Client: The target is the protein called Transport-associated, with this sequence: MKNLMNKLMMAVMVIAIAGTAFTSCKSKPKDADVKAAIETAIQAKPDASGTTVAVDNGVATLSGEVTNEAAKEDLGKTAATIMGVKSVVNNLTVRPAAPVAIAMDDPLTAAVKDATKDFPTVNATVSAGVITLKGEIQKASLQKLMMALQALKPKKVDNTQLVIK

The starting binder is: SEEYARRYEEMSQEAYQFLTPGFWGGPGRDNPEKFAEEIRKKYRENREAGFREAFLERFADYLAQVKNYDEELYKKYKAVYEELAQ

Predicted complex (target, then binder):
């Protein structure tokens, strides 16, 4: 409830400052106020759960881990938009999410197994919608395999590790 | 932003669904000059929509797969990539 008063903080700050007559305006937020504003702005974001914010003399330092580069940039830009931030030190580290284990009941995994059954020298794995191909295949057979896998509407088929004979 | 990241992924997937089926099931192997023009048009559309980097990233993935399949086609599409990425 008291923190709900951020929209009223200007009014509350004015009232508190009015008690000291001359210091009625705080044109430069304190580092603690800037830190709180940054934290509020980033907490609604899905990628912020592992991040911390420090502010020193208007310099906002973002630390912790995010899962992709776009999230790192977005949090940095969000911090830069906060009143009182002079600069942002973006120390966020990008750590990709752990690989998802492939279950035999995954519809895409089952479909890929069926589509590759006629290519026994090809090893296909599925993770997060990406089909990764390894092993070897005859060049004349590759188009047929790729068309069959593309028909499954994967996020991507990666054949760069596949040896083409 | 969250909306930007979601749209970036959507545009990346749209570029993938244009490039890869166009190569394996479309003109990309048999008429590379025609497909190069389709790629240039698609690039311009993505650039104007603000997702130039998403398209170029997918095009780089496409080049790696083309190189693994056919070096002469790779050279043709690499030249197009370099033209667009400058």
């Amino acid at each position: 409830m008291k923190n709900l008063m951020n929209k009223l903080m200007m009014a509350v700050m004015v009232i508190a400052i009015a008690g000291t007559a001359f210091t009625s305006c705080k044109s430069k937020p304190k580092d603690a106020d800037v830190k709180a504003a940054i934290e509020t702005a980033i907490q609604a974001k899905p990628d912020a759960s592992g991040t911390t914010v420090a502010v020193d003399n208007g310099v906002a330092t973002l630390s912790g881990e995010v899962t992709n580069e776009a999230a790192k940039e977005d949090l940095g830009k969000t911090a830069a938009t906060i009143m009182g931030v002079k600069s942002v030190v973006n120390n966020l580290t990008v750590r990709p999410a752990a690989p998802v284990a492939i279950a035999m009941d995954d519809p895409l995994t089952a479909a890929v197994k069926d589509a590759t059954k006629d290519f026994p020298t090809v090893n296909a794995t599925v993770s997060a919608g990406v089909i990764t191909l390894k092993g070897e295949i005859q060049k004349a057979s590759l188009q047929k395999l790729m068309m069959a896998l593309q028909a499954l509407k994967p996020k991507k088929v990666d054949n760069t590790q596949l040896v083409i004979k | 932003s969250e909306e930007y990241a979601r749209r970036y992924e959507e545009m990346s997937q749209e570029a993938y669904q244009f490039l890869t089926p166009g190569f394996w099931g479309g003109p990309g192997r048999d008429n590379p000059e025609k497909f190069a023009e389709e790629i240039r048009k698609k690039y311009r559309e993505n650039r104007e929509a603000g997702f130039r980097e998403a398209f170029l990233e997918r095009f780089a993935d496409y080049l790696a797969q083309v190189k693994n399949y056919d070096e002469e086609l790779y050279k043709k599409y690499k030249a197009v990539y370099e033209e667009l990425a400058q």

Consultant: All the structures and outcomes we discuss are computed predictions, and none is a measurement.

Client: What does Y69V do to the binder?

Consultant: The mutant ranks lower than the starting design, which remains our baseline. Binder Tyr69, in helix 3, rests against target Lys139 and Leu142, and its backbone hydrogen-bonds to that lysine. Valine yields no reliable bound structure, so I can only infer that it is too short to cover the same surface.

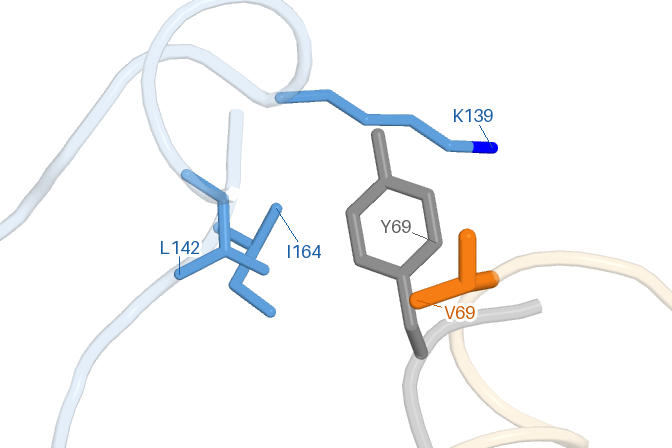
Y69V beside target Lys139, Leu142 and Ile164, with the old side chain gray, the new one orange and target residues blue. The close-ups each come from a single predicted structure, whose polar contacts are dashed; the text follows the consensus of the predictions, so the two can differ.

Client: How about Q13W with N68A?

Consultant: The pair is predicted to weaken binding greatly and is dropped. In helix 1, binder Gln13 lies against target Lys155 and hydrogen-bonds to its backbone. In helix 3, binder Asn68 bonds to the backbone of target Asn159 and Leu162 and touches Ile164. Removing these amides may cost those bonds, but the mutant's placement is uncertain and neither substitution can be blamed alone.

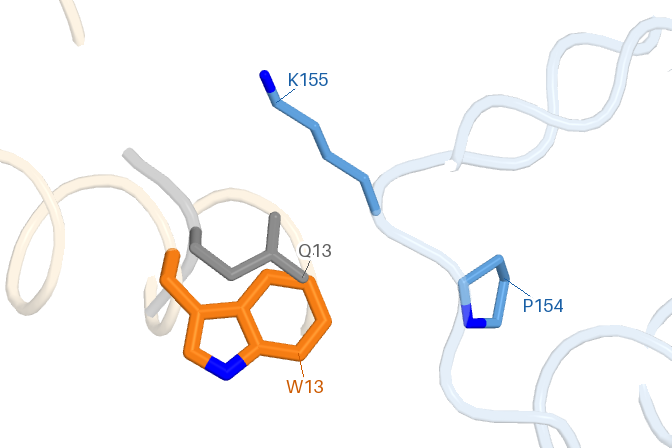
Q13W near target Pro154 and Lys155.

Client: And W24L together with Y69Q?

Consultant: This mutant is far inferior by the score, so the baseline stands. Binder Trp24, in helix 1, spreads across target Leu142, Gln143, Met146 and Met147, a largely hydrophobic patch suited to a broad ring. Losing aromatic surface at both positions plausibly hurts, though there is no dependable complex to inspect and the effects cannot be separated.

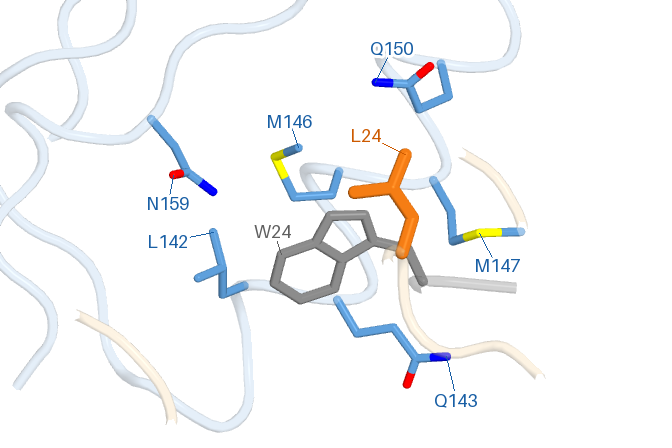
W24L among target Leu142, Gln143, Met146 and Met147.

Client: What happens with Y16W?

Consultant: Predicted affinity decreases, and tyrosine stays. Binder Tyr16, in helix 1, lies along target Lys155 and Lys156 and hydrogen-bonds to the backbone of Val157. Tryptophan touches these residues without making that bond, suggesting that the hydroxyl matters more than extra ring area. Binder Gln13 also loses its bond to target Lys155, and binder Asp70 its salt bridge to target Lys139.

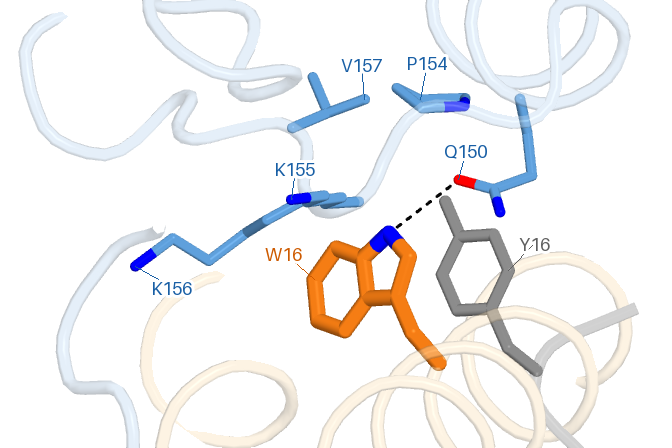
Y16W alongside target Lys155, Lys156 and Val157.

Client: What about S1R?

Consultant: It ranks far lower and is set aside. Ser1, in the loop that begins the binder, has no lasting contact with the target, and the mutant cannot be placed with confidence. The contacts do not explain this result.

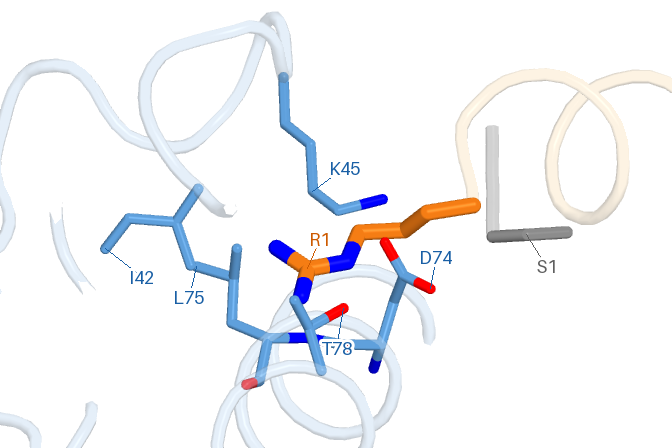
S1R with target Ile42, Lys45, Asp74, Leu75 and Thr78.

Client: How does Y69F fare?

Consultant: It is predicted to strengthen binding and becomes the baseline. Binder Phe69 still leans on target Lys139 and Leu142. Given the valine result, I infer that the ring is useful and the hydroxyl dispensable. An electrostatically awkward approach of binder Arg58 to target Lys156 also disappears, which may help. The gain comes despite losing the backbone bond from binder position 69 and the salt bridge from binder Asp70, both to target Lys139, and binder Asn68's bond to target Leu162.

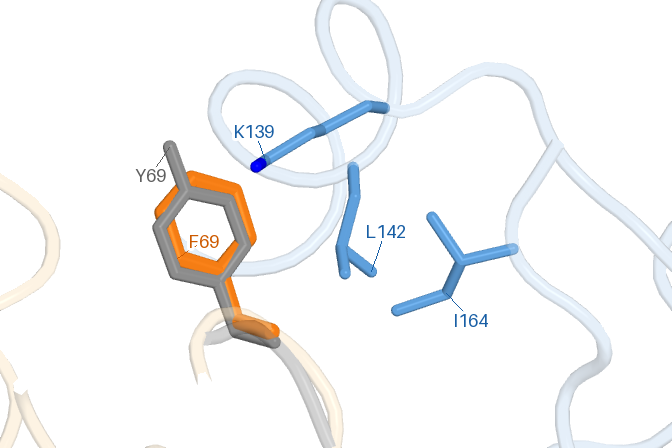
Y69F next to target Lys139, Leu142 and Ile164.

Client: On that baseline, what does Q17E do?

Consultant: It is computed to be unfavorable, so glutamine remains. Binder Gln17, in helix 1, only grazes target Gln150, Lys153 and Pro154, whereas glutamate settles against that lysine and forms a salt bridge. Perhaps the charge pair does not repay the cost of shedding water.

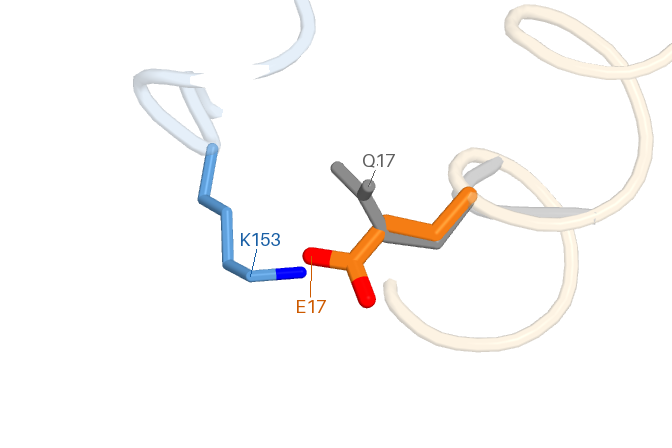
Q17E beside target Lys153.

Client: And N68Q?

Consultant: Predicted affinity decreases sharply, and the baseline is unchanged. Binder Asn68 bonds to the backbone of target Asn159 and touches Ile164. Glutamine carries the same amide one carbon farther out, which might spoil that geometry, but without a trustworthy bound structure this is conjecture.

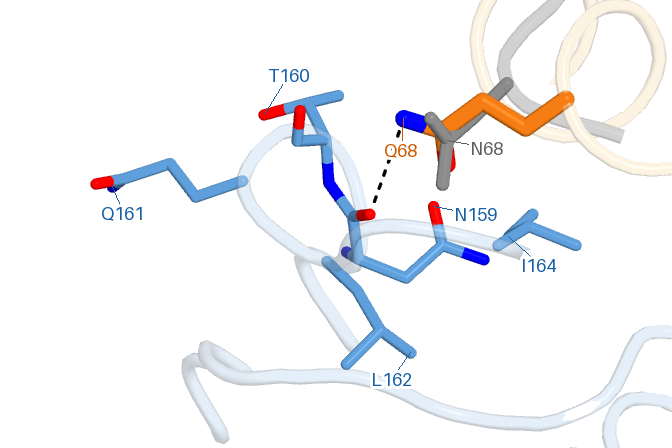
N68Q near target Asn159, Leu162 and Ile164.

Client: What comes of P21I?

Consultant: This mutant ranks far higher and is the new baseline. Binder Pro21, in helix 1, makes no persistent target contact. Isoleucine reaches target Met147 and Gln150, and binder Trp24 picks up contact with that methionine too. Better cover of the hydrophobic patch is a likely reason, and removing proline may also steady the helix.

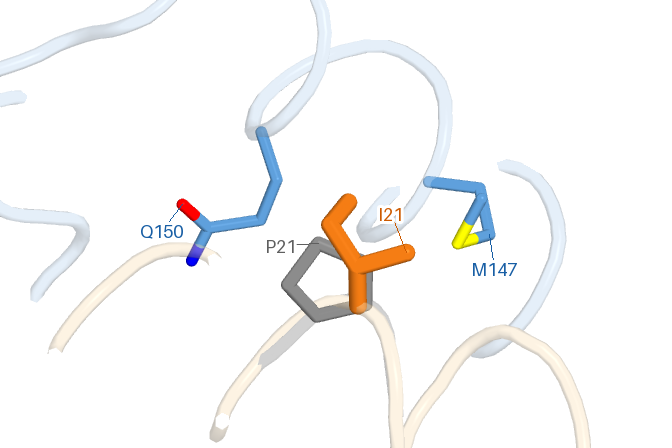
P21I with target Met147 and Gln150.

Client: What about its neighbor, with T20L?

Consultant: That is computed to be strongly unfavorable, and threonine is retained. Either side chain touches target Gln150, but with leucine, binder Tyr16 loses its hydrogen bond and packing there, and binder Ile21 loses target Met147. The larger residue seems to crowd its neighbors out of position.

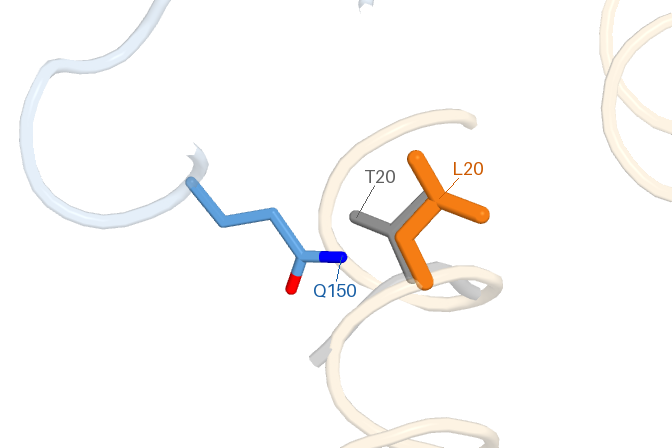
T20L beside target Gln150.

Client: How does Q65L compare?

Consultant: It is far inferior by the score and is not kept. Binder Gln65, in helix 3, touches target Met146 and hydrogen-bonds to the backbone of Val157. Leucine contacts target Met146 and Asn159 but cannot make that bond, possibly leaving a covered backbone group without a partner. Binder Tyr16 again lets go of target Gln150.

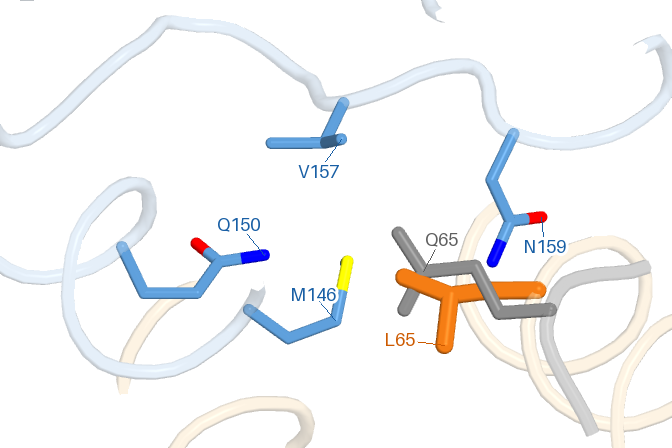
Q65L among target Met146, Gln150, Val157 and Asn159.

Client: And R29L combined with Y62L?

Consultant: Predicted affinity increases, and both join the baseline. Binder Arg29, in a loop, only brushes target Gln143, while leucine rests against it. Binder position 62, in helix 3, has no stable target contact before or after. Elsewhere, binder Thr20 gains a hydrogen bond to target Gln150, and binder Gln65 engages target Asn159 as binder Asn68 releases it. A subtle resettling may be responsible, but neither substitution can take the credit alone.

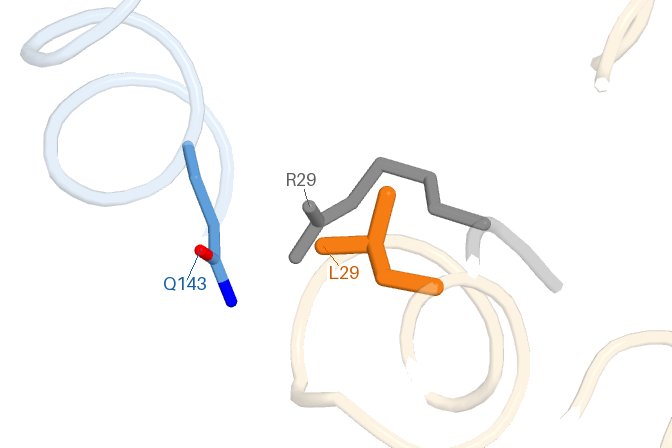
R29L next to target Gln143.

Client: What does G25L do?

Consultant: It is predicted to weaken binding substantially, so glycine stays. Binder Gly25, in helix 1, scarcely meets target Gln143 and Met147. Leucine gains packing with target Met147 and Ala151, but binder Trp24 shifts toward target Gln150, losing Leu142 and its backbone bond to Gln143. Binder Phe69's backbone bond to target Lys139, present again in this baseline, also goes. Bulk here apparently displaces the tryptophan.

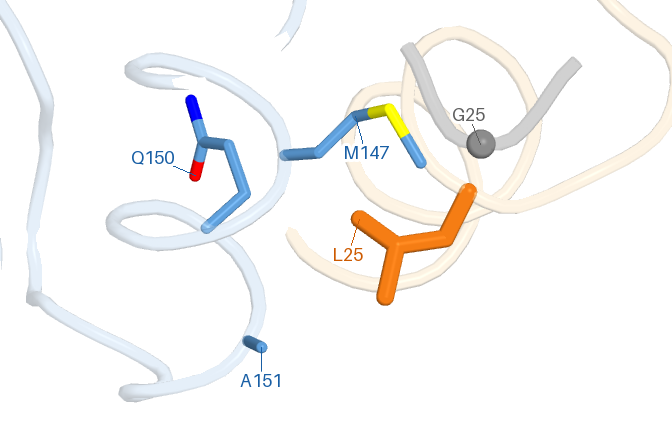
G25L near target Met147, Gln150 and Ala151.

Client: What about N68K?

Consultant: It ranks about level with the baseline, which keeps asparagine. Binder Asn68 now only skims target Thr160 and Ile164, and lysine adds a hydrogen bond to the threonine's backbone without clear benefit. The contrast with N68Q may arise because asparagine has already lost its bond to target Asn159 in this baseline.

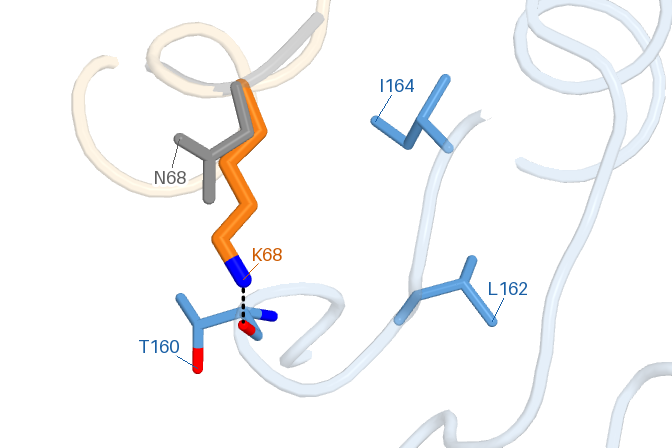
N68K alongside target Thr160, Leu162 and Ile164.

Client: And Y16M with G26Q?

Consultant: The mutant ranks far lower, and neither substitution is carried forward. Binder Tyr16 lies against target Gln150, Lys155 and Lys156, hydrogen-bonding to Gln150 and the Val157 backbone, while methionine makes only glancing contact. Binder Gly26, in a loop, hardly touches target Gln143, and glutamine finds no steady partner. Binder Gln13, Gln17 and Thr20 lose contacts too, though binder Gln17 and Asn68 gain hydrogen bonds. Losing tyrosine is a plausible cause, but the pair does not isolate it.

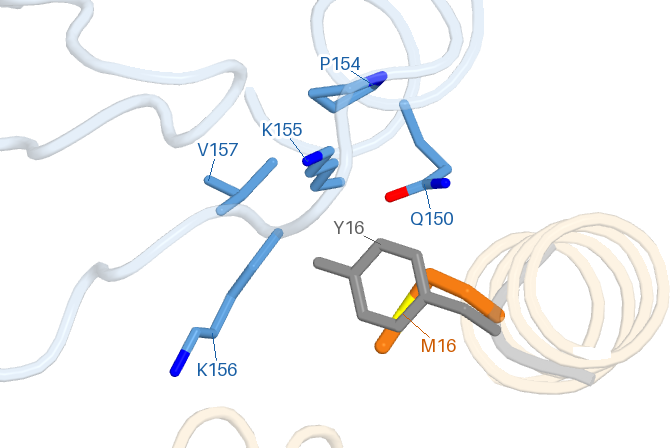
Y16M with target Gln150, Lys155, Lys156 and Val157.

Client: Which design is best overall?

Consultant: The one carrying P21I, R29L, Y62L and Y69F. It ranks far higher than the start, and its interface is predicted with confidence. Its sequence is: SEEYARRYEEMSQEAYQFLTIGFWGGPGLDNPEKFAEEIRKKYRENREAGFREAFLERFADLLAQVKNFDEELYKKYKAVYEELAQ

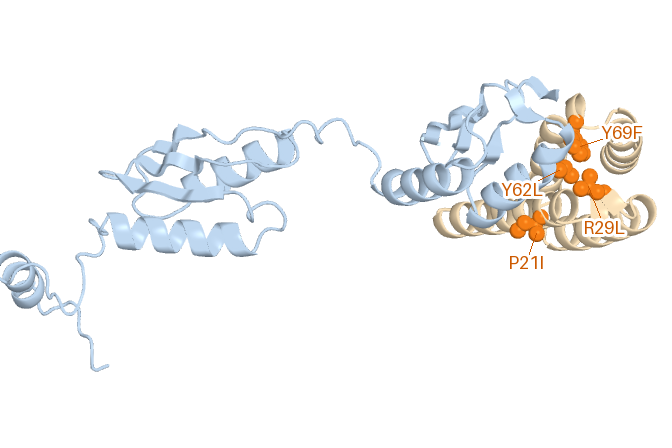
The whole final complex, with the target pale blue, the binder pale orange and side chains that differ from the start as orange spheres.

Client: So what does this target want from a binder?

Consultant: The predictions favor aromatic rings over the target's helical surface, with binder Trp24 on target Leu142, Gln143, Met146 and Met147, and binder Phe69 on target Lys139 and Leu142. They also favor polar partners for the target's strand backbone at Val157, supplied by binder Tyr16 and Gln65, and for target Gln150, supplied by binder Tyr16 and the compact Thr20.

On the binder, isoleucine is strongly preferred to proline at 21, although it is not among the steady contacts in the final model, and leucines at 29 and 62 are favored as a pair. The predictions argue against bulk at 20 or 25, a small side chain at 69, and giving up the hydrogen-bonding groups at 16 or 65. They also disfavor glutamate at 17, arginine at 1 and, at least while asparagine is bonded there, glutamine at 68. Judge any new contact by what its neighbors lose, since an added salt bridge or more packing can still come with lower predicted affinity.